# Changes to a nanobody against a bacterial MoaD family protein

Target, a bacterial MoaD family protein: MLIKYFADVRQLSGCEDQPWTKAAPTLRELLEGLGAQHGAGFRERVFSGQELSPTIIILVNGHHVAHLQGLQTKLGPEDTVAIFPMVAGG

Starting nanobody, numbered sequentially along the chain: EVQLVESGGGLVQPGGSLRLSCTASGMILNVLLWGWYRQAPGNQRELAATISFIGITSYADSVKGRFTISRDKNTVYLQMNSLKPEDTAVYYCHLVQEPTREPVGSYWGQGTQVTVSS

In silico complex, binder last:
Amino acid sequence: MLIKYFADVRQLSGCEDQPWTKAAPTLRELLEGLGAQHGAGFRERVFSGQELSPTIIILVNGHHVAHLQGLQTKLGPEDTVAIFPMVAGG
Amino acid sequence: EVQLVESGGGLVQPGGSLRLSCTASGMILNVLLWGWYRQAPGNQRELAATISFIGITSYADSVKGRFTISRDKNTVYLQMNSLKPEDTAVYYCHLVQEPTREPVGSYWGQGTQVTVSS
Repeated sequence: MLIKYFADVRQLSGCEDQPWTKAAPTLRELLEGLGAQHGAGFRERVFSGQELSPTIIILVNGHHVAHLQGLQTKLGPEDTVAIFPMVAGG
Repeated sequence: EVQLVESGGGLVQPGGSLRLSCTASGMILNVLLWGWYRQAPGNQRELAATISFIGITSYADSVKGRFTISRDKNTVYLQMNSLKPEDTAVYYCHLVQEPTREPVGSYWGQGTQVTVSS
């Protein structure tokens, strides 16, 4: 699957686009894997406790995850996941 | 920097239709997401419909098949068909964009009232 990062999320990931070939059956598992790779700053930006941060927007194949199953949204190897802030960082 | 102006709300009978418009003005660059939230009295604001930067639309289950979002240049539309009393809310336009060298901008309209009542 392909991960696209925007704005301050891109700065925390260190890249704009990232292929992800590891097992990530749900959005939660994907984000936990990305947090393990990119570090605590990325994890703290994306998560608020155990939930998705309310200031982060995630699209799966262009669909907002609030219209899917949120963190439980199932993912596949052909999916594109876009991660960007809902509000300007800072 | 970006201003959003909604129009097209009003009073309509159940089963009726309305078309909301949201026109963006100012510095519009890389729109990442554009859409409509709605808020009924006493409820939290709900994300009703979005159109993404790749043109893919997304809808809440409560409006699927009845609402259609579309974009033409700097205007986004929400066609609302088969309206129900449960659709009564203030509808807010929301735009997220990333300018080439500026931080992400998140902008809200002032809202337009939609009332579905017999």

All structures and changes in binding described here are predictions, not measurements.

## V96T/S106Q

Consider V96T/S106Q. Relative to the starting design, predicted affinity is lowered, so the start remains the current lead. In CDR3, Val96 rests against target Phe84, and Ser106 hydrogen-bonds to the backbone of target Met86. The candidate yields no reliable pose. A hydroxyl may suit the aromatic surface poorly, but neither change is isolated here.

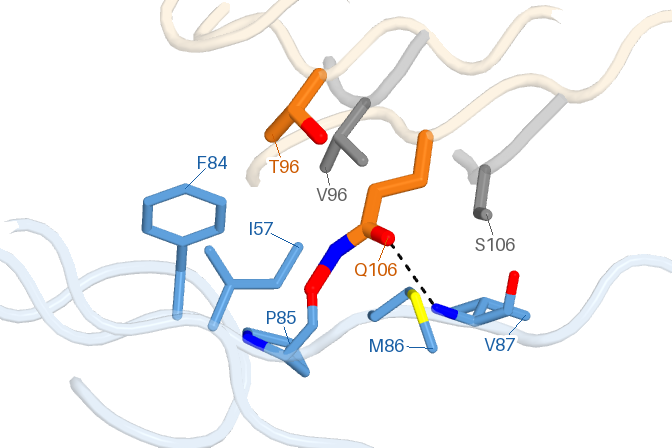
V96T/S106Q near target Phe84 and Met86, with old side chains gray, new ones orange and target residues blue. Each close-up shows one of several predicted models, with close polar atoms joined by dashes; the text follows the consensus of the predictions, so the two can differ.

## S58Y

S58Y likely disfavors complex formation and is dropped. Ser58 in CDR2 lies against target His63 and His67, hydrogen-bonding to the latter. The tyrosine candidate cannot be placed with confidence, which suggests that a ring is too bulky here.

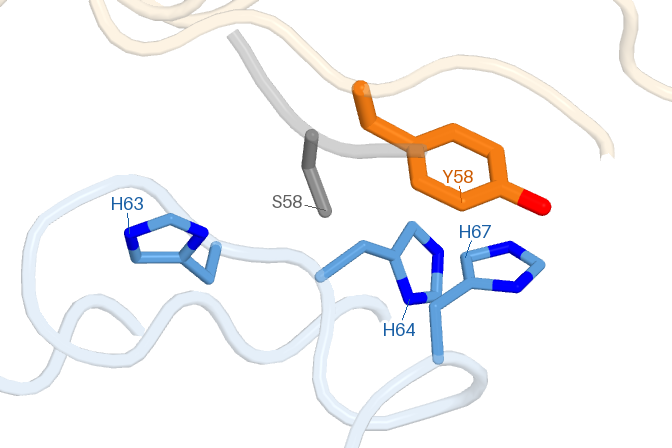
S58Y beside target His63, His64 and His67.

## S52D/P103L

Change: S52D/P103L. Predicted effect on the binder's hold on the target: looser. Ser52 in CDR2 contacts target Gly62, while Pro103 in CDR3 only grazes target Ala88. With no dependable pose, the cost cannot be assigned to either change, and the current lead stands.

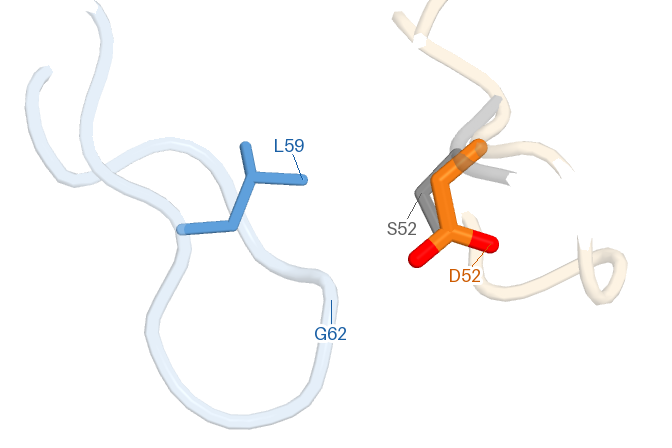
S52D, overlaid on the earlier pose, near target Leu59 and Gly62.

## I56V/E102Y

Binding-wise, the I56V/E102Y candidate is predicted to be improved, and it becomes the current lead. The smaller Val56 keeps isoleucine's contacts with target Gly62 and His63, and binder Phe53 now also reaches target Ala82. Position 102 in CDR3 has no persistent contact before or after. CDR2 may settle more closely, although the two changes cannot be separated.

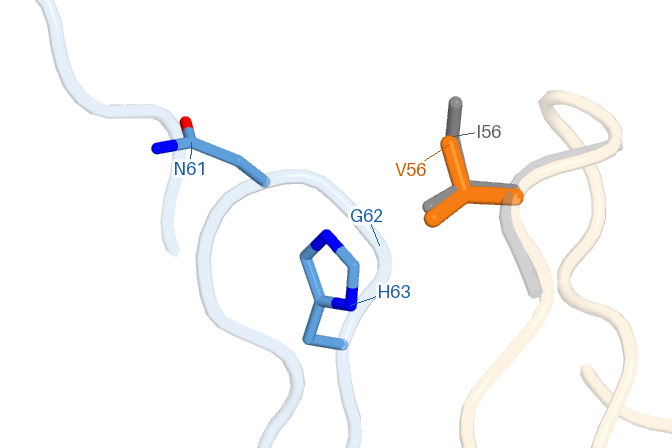
I56V beside target Asn61, Gly62 and His63.

## Y59D/V96D

Consider Y59D/V96D. Against the current lead, predicted affinity is sharply lowered, and the pair is discarded. Binder Tyr59 makes a backbone hydrogen bond to target His67, and Val96 covers target Phe84. No credible pose emerges. Burying a carboxylate against phenylalanine is probably costly, consistent with the earlier polar change at 96, but Asp59 may contribute too.

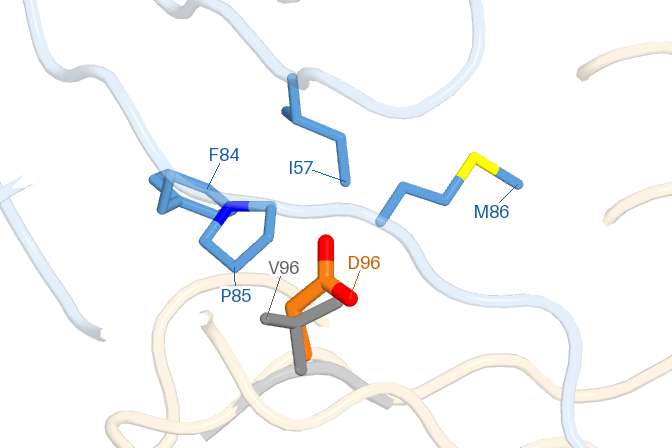
V96D, overlaid on the earlier pose, near target Ile57, Phe84 and Met86.

## S58K

S58K likely disfavors complex formation strongly and is not kept. A long, charged side chain replaces the small hydroxyl beside target His63 and His67, and the binder's placement becomes uncertain. As with tyrosine, lack of room is a plausible cause.

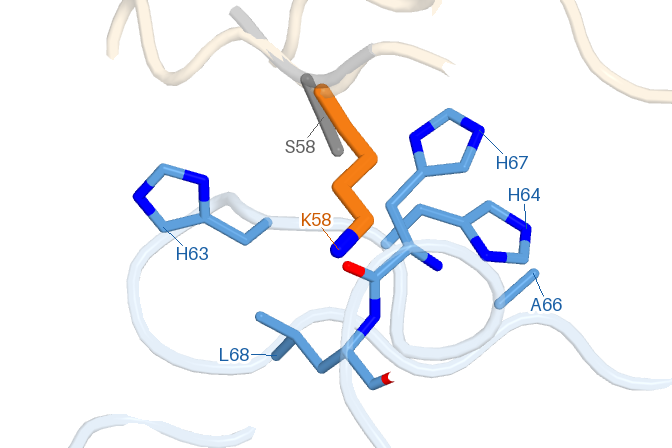
S58K, overlaid on the earlier pose, near target His63, His64 and His67.

## I54M/T57P

Change: I54M/T57P. Modelled effect on the binder's hold: tighter, making this the current lead. In CDR2, position 54 shifts its contact from target Gly62 to Asn61, while Pro57, like the threonine it replaces, just brushes target His63. Binder Ser52 loses its contact with target Gly62, and Ser58 stops packing against target His67. These contacts do not explain the gain, though proline may stiffen the loop usefully.

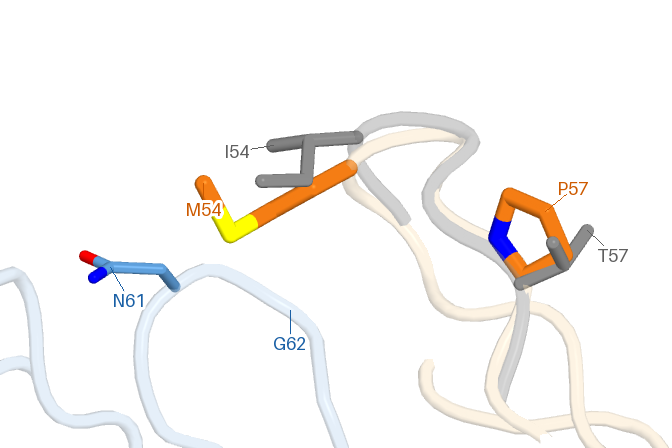
I54M/T57P near target Asn61 and Gly62.

## S52V/E98W

For binding, the S52V/E98W candidate is predicted to be severely impaired, and it is set aside. Ser52 lightly touches target Leu59 and Gly62. Glu98 in CDR3 does more: it lies against target Phe6, hydrogen-bonds to the Ala7 backbone and forms a salt bridge with Arg10. The candidate has no trustworthy pose. Tryptophan cannot supply that charge pairing, but crowding by Val52 could also matter.

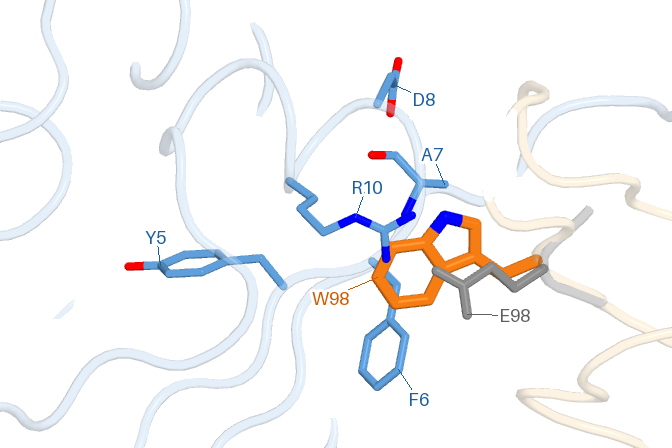
E98W, overlaid on the earlier pose, near target Phe6, Ala7 and Arg10.

## M54E/Q97I

Consider M54E/Q97I. Predicted affinity is raised over the current lead, and both changes carry forward. Glu54 gives up methionine's contact with target Asn61, position 97 in CDR3 makes no lasting contact either way, and binder Ser52 regains target Gly62. The benefit may be indirect, perhaps from an exposed charge at 54 or a better-supported CDR3.

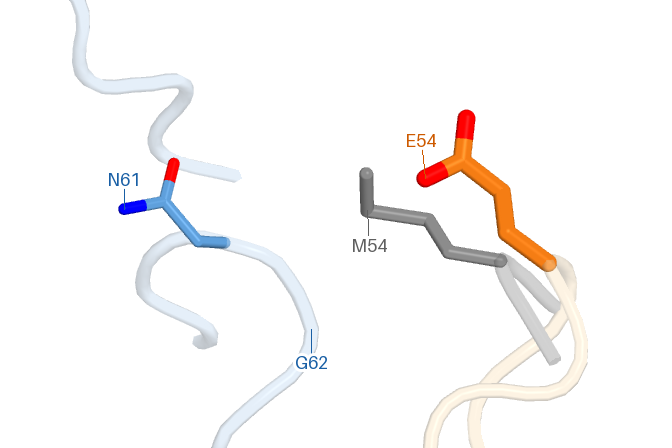
M54E near target Asn61 and Gly62.

## S52D

S52D alone likely disfavors complex formation by a wide margin and is dropped. Where Ser52 meets target Gly62, Asp52 instead lies against target Leu59, and binder Phe53 loses its own contact with that leucine. A charge apparently intrudes on a hydrophobic contact, which could also account for the S52D/P103L result.

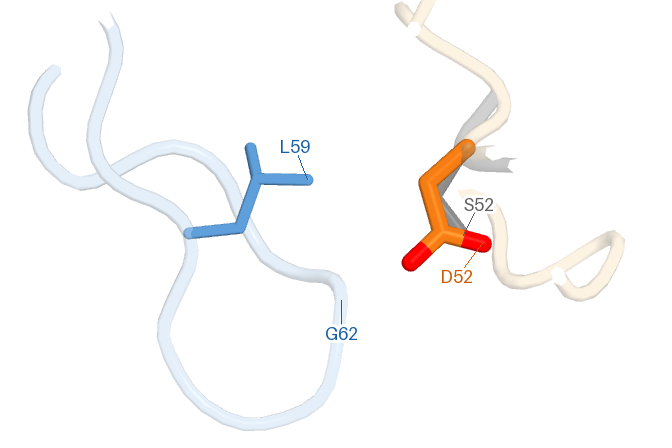
S52D beside target Leu59 and Gly62.

## L33K

Change: L33K. Expected effect on the binder's hold: much looser, so the current lead stays. Leu33 in CDR1 nestles against target Ile57, Leu59 and Phe84, a hydrophobic patch on the strands. Lysine gives no reliable pose, presumably because its charge finds no partner there.

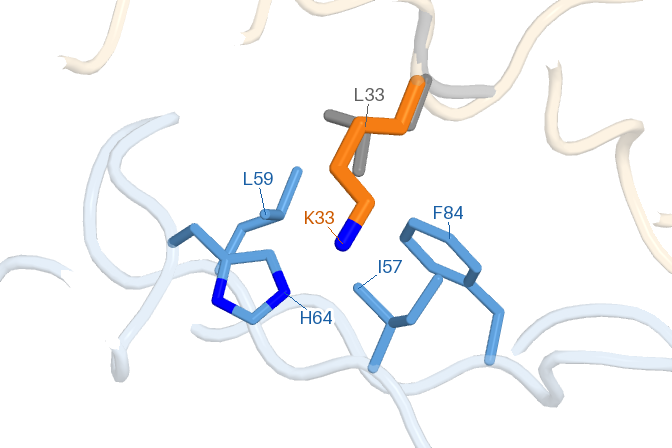
L33K, overlaid on the earlier pose, near target Ile57, Leu59 and Phe84.

## S106Q

In binding, the S106Q candidate is predicted to be impaired, and it is not retained. Ser106 only skims target Met86 in the current lead. Gln106 contacts target Met86 and Val87, and binder Pro103 gains target Ala88, but framework Trp108 loses Met86. The added contacts may come at the expense of better existing packing.

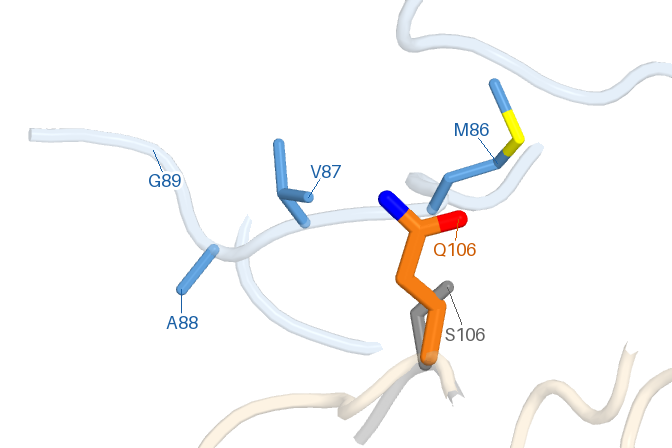
S106Q beside target Met86, Val87 and Ala88.

## S58T/Y102Q

Consider S58T/Y102Q. Compared with the current lead, predicted affinity is greatly lowered, and the pair is dropped. Ser58 here lies against target His63 and hydrogen-bonds to both the His64 backbone and His67, while binder Tyr102 has no regular contact. The resulting pose is uncertain. Even threonine's extra methyl may crowd position 58, although an effect of Gln102 cannot be excluded.

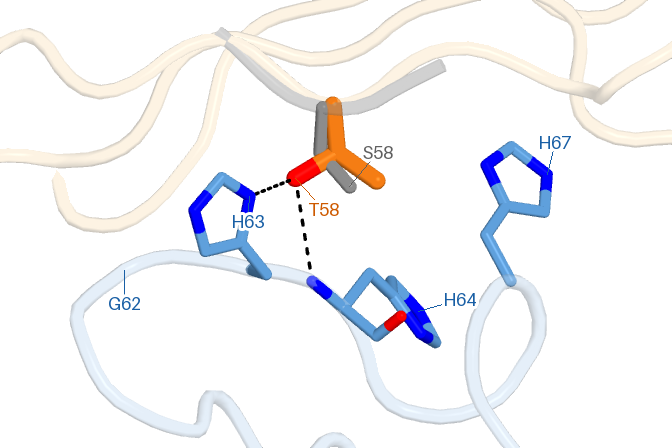
S58T near target His63, His64 and His67.

## L33V/S58Y

L33V/S58Y likely disfavors complex formation heavily and is discarded. No convincing pose is found. Valine may be too short to fill leucine's place against target Ile57, Leu59 and Phe84. However, Tyr58 removes the serine that bonds to target His64 and His67 and was already unfavorable alone, so valine's share is unknown.

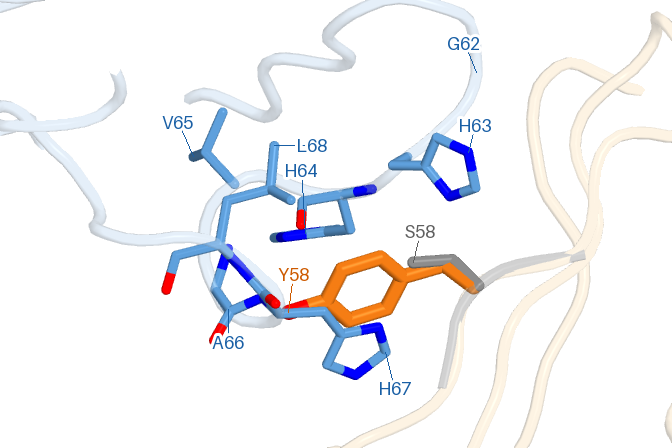
S58Y, overlaid on the earlier pose, near target His63, His64 and His67.

## P57T

Change: P57T. Computed effect on the binder's hold: looser, so proline stays. Both residues make a backbone hydrogen bond to target His63 in this background, but the reversion costs binder Ser52 its contact with target Gly62. This isolates a preference for Pro57, plausibly through loop shape rather than direct contact.

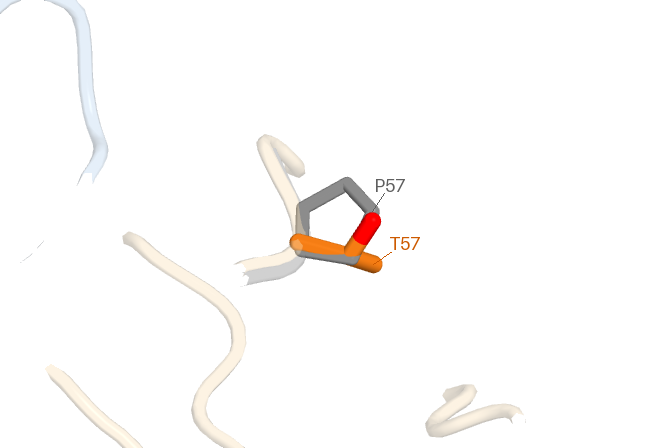
P57T, with no target residue close enough to be drawn.

## S106N

Binding-wise, the S106N candidate is modelled as impaired, leaving the current lead in place. Serine's slight touch on target Met86 gives way to asparagine packing against target Val87 and hydrogen-bonding to its backbone. These new contacts do not explain the decline. Together with glutamine, the result suggests that larger amides fit poorly here.

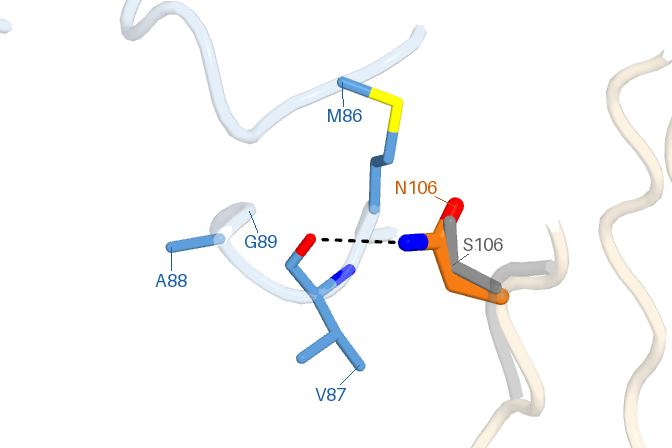
S106N beside target Met86 and Val87.

## P103L

Consider P103L on its own. Relative to the current lead, predicted affinity is raised, and the change is kept. Pro103 has no stable contact at this stage, and Leu103 only grazes target Ala7. Nearby, binder Arg101 now lies against target Arg10 and makes a backbone hydrogen bond to it, despite their like charges, while Ser52 loses target Gly62. Removing proline may let CDR3 rearrange toward the target's helix. The earlier S52D/P103L loss thus more likely reflects Asp52, although the backgrounds differ.

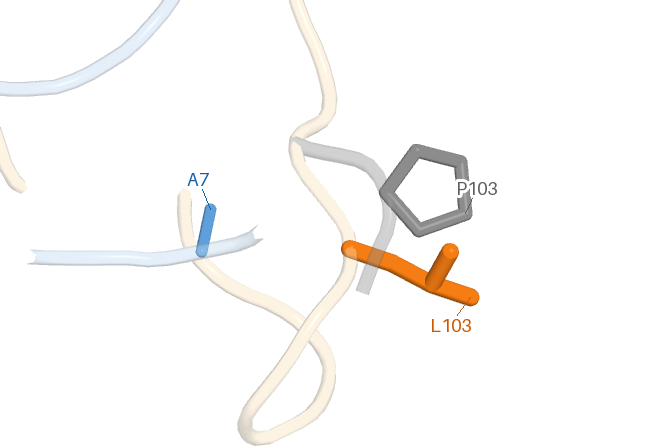
P103L near target Ala7.

## The resulting design

The P103L candidate is the best overall, with a confidently modelled interface and predicted binding far better than the start. It carries I54E/I56V/T57P/Q97I/E102Y/P103L.

Final sequence: EVQLVESGGGLVQPGGSLRLSCTASGMILNVLLWGWYRQAPGNQRELAATISFEGVPSYADSVKGRFTISRDKNTVYLQMNSLKPEDTAVYYCHLVIEPTRYLVGSYWGQGTQVTVSS

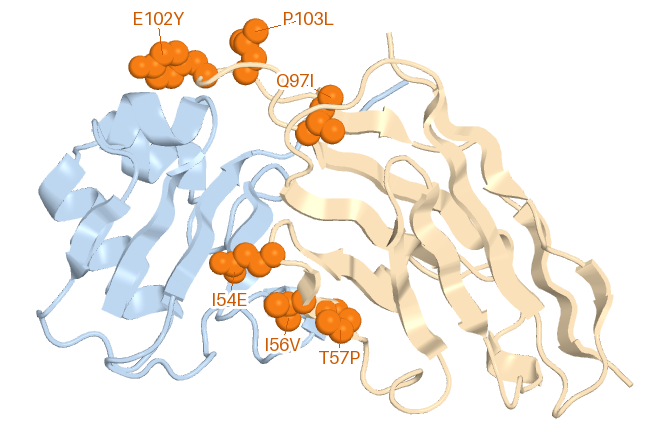
The final complex, with the target pale blue, the binder pale orange and side chains that differ from the start as orange spheres.

## What this target wants from a binder

The predictions favor hydrophobic cover for target Phe6, Ile57, Leu59, Ala82 and Phe84, supplied by binder Leu32, Leu33, Phe53 and Val96. Binder His94 and Trp108 cover target Met86, and Val104 meets target Pro85 and Val87.

Along target His63, His64 and His67, they favor a close fit, with backbone hydrogen bonds from binder Leu47, Pro57, Tyr59 and Ala60 and a small hydroxyl at 58. Around target Arg10, they favor keeping the acidic Glu98. In the final model, binder Arg101 also forms a salt bridge with target Glu16, and Tyr102 lies against target Arg10 and Gln11, with a backbone bond to Asp8.

The predictions argue against charge at binder positions 33 and 52, anything larger than serine at 58, and amides at 106. Polar residues at 96 and loss of Glu98 also look unfavorable, though these appear only in paired changes. The favored changes lie at the edges of the interface, notably proline at 57 and leucine at 103, and seem to adjust the loops while leaving the hydrophobic core intact.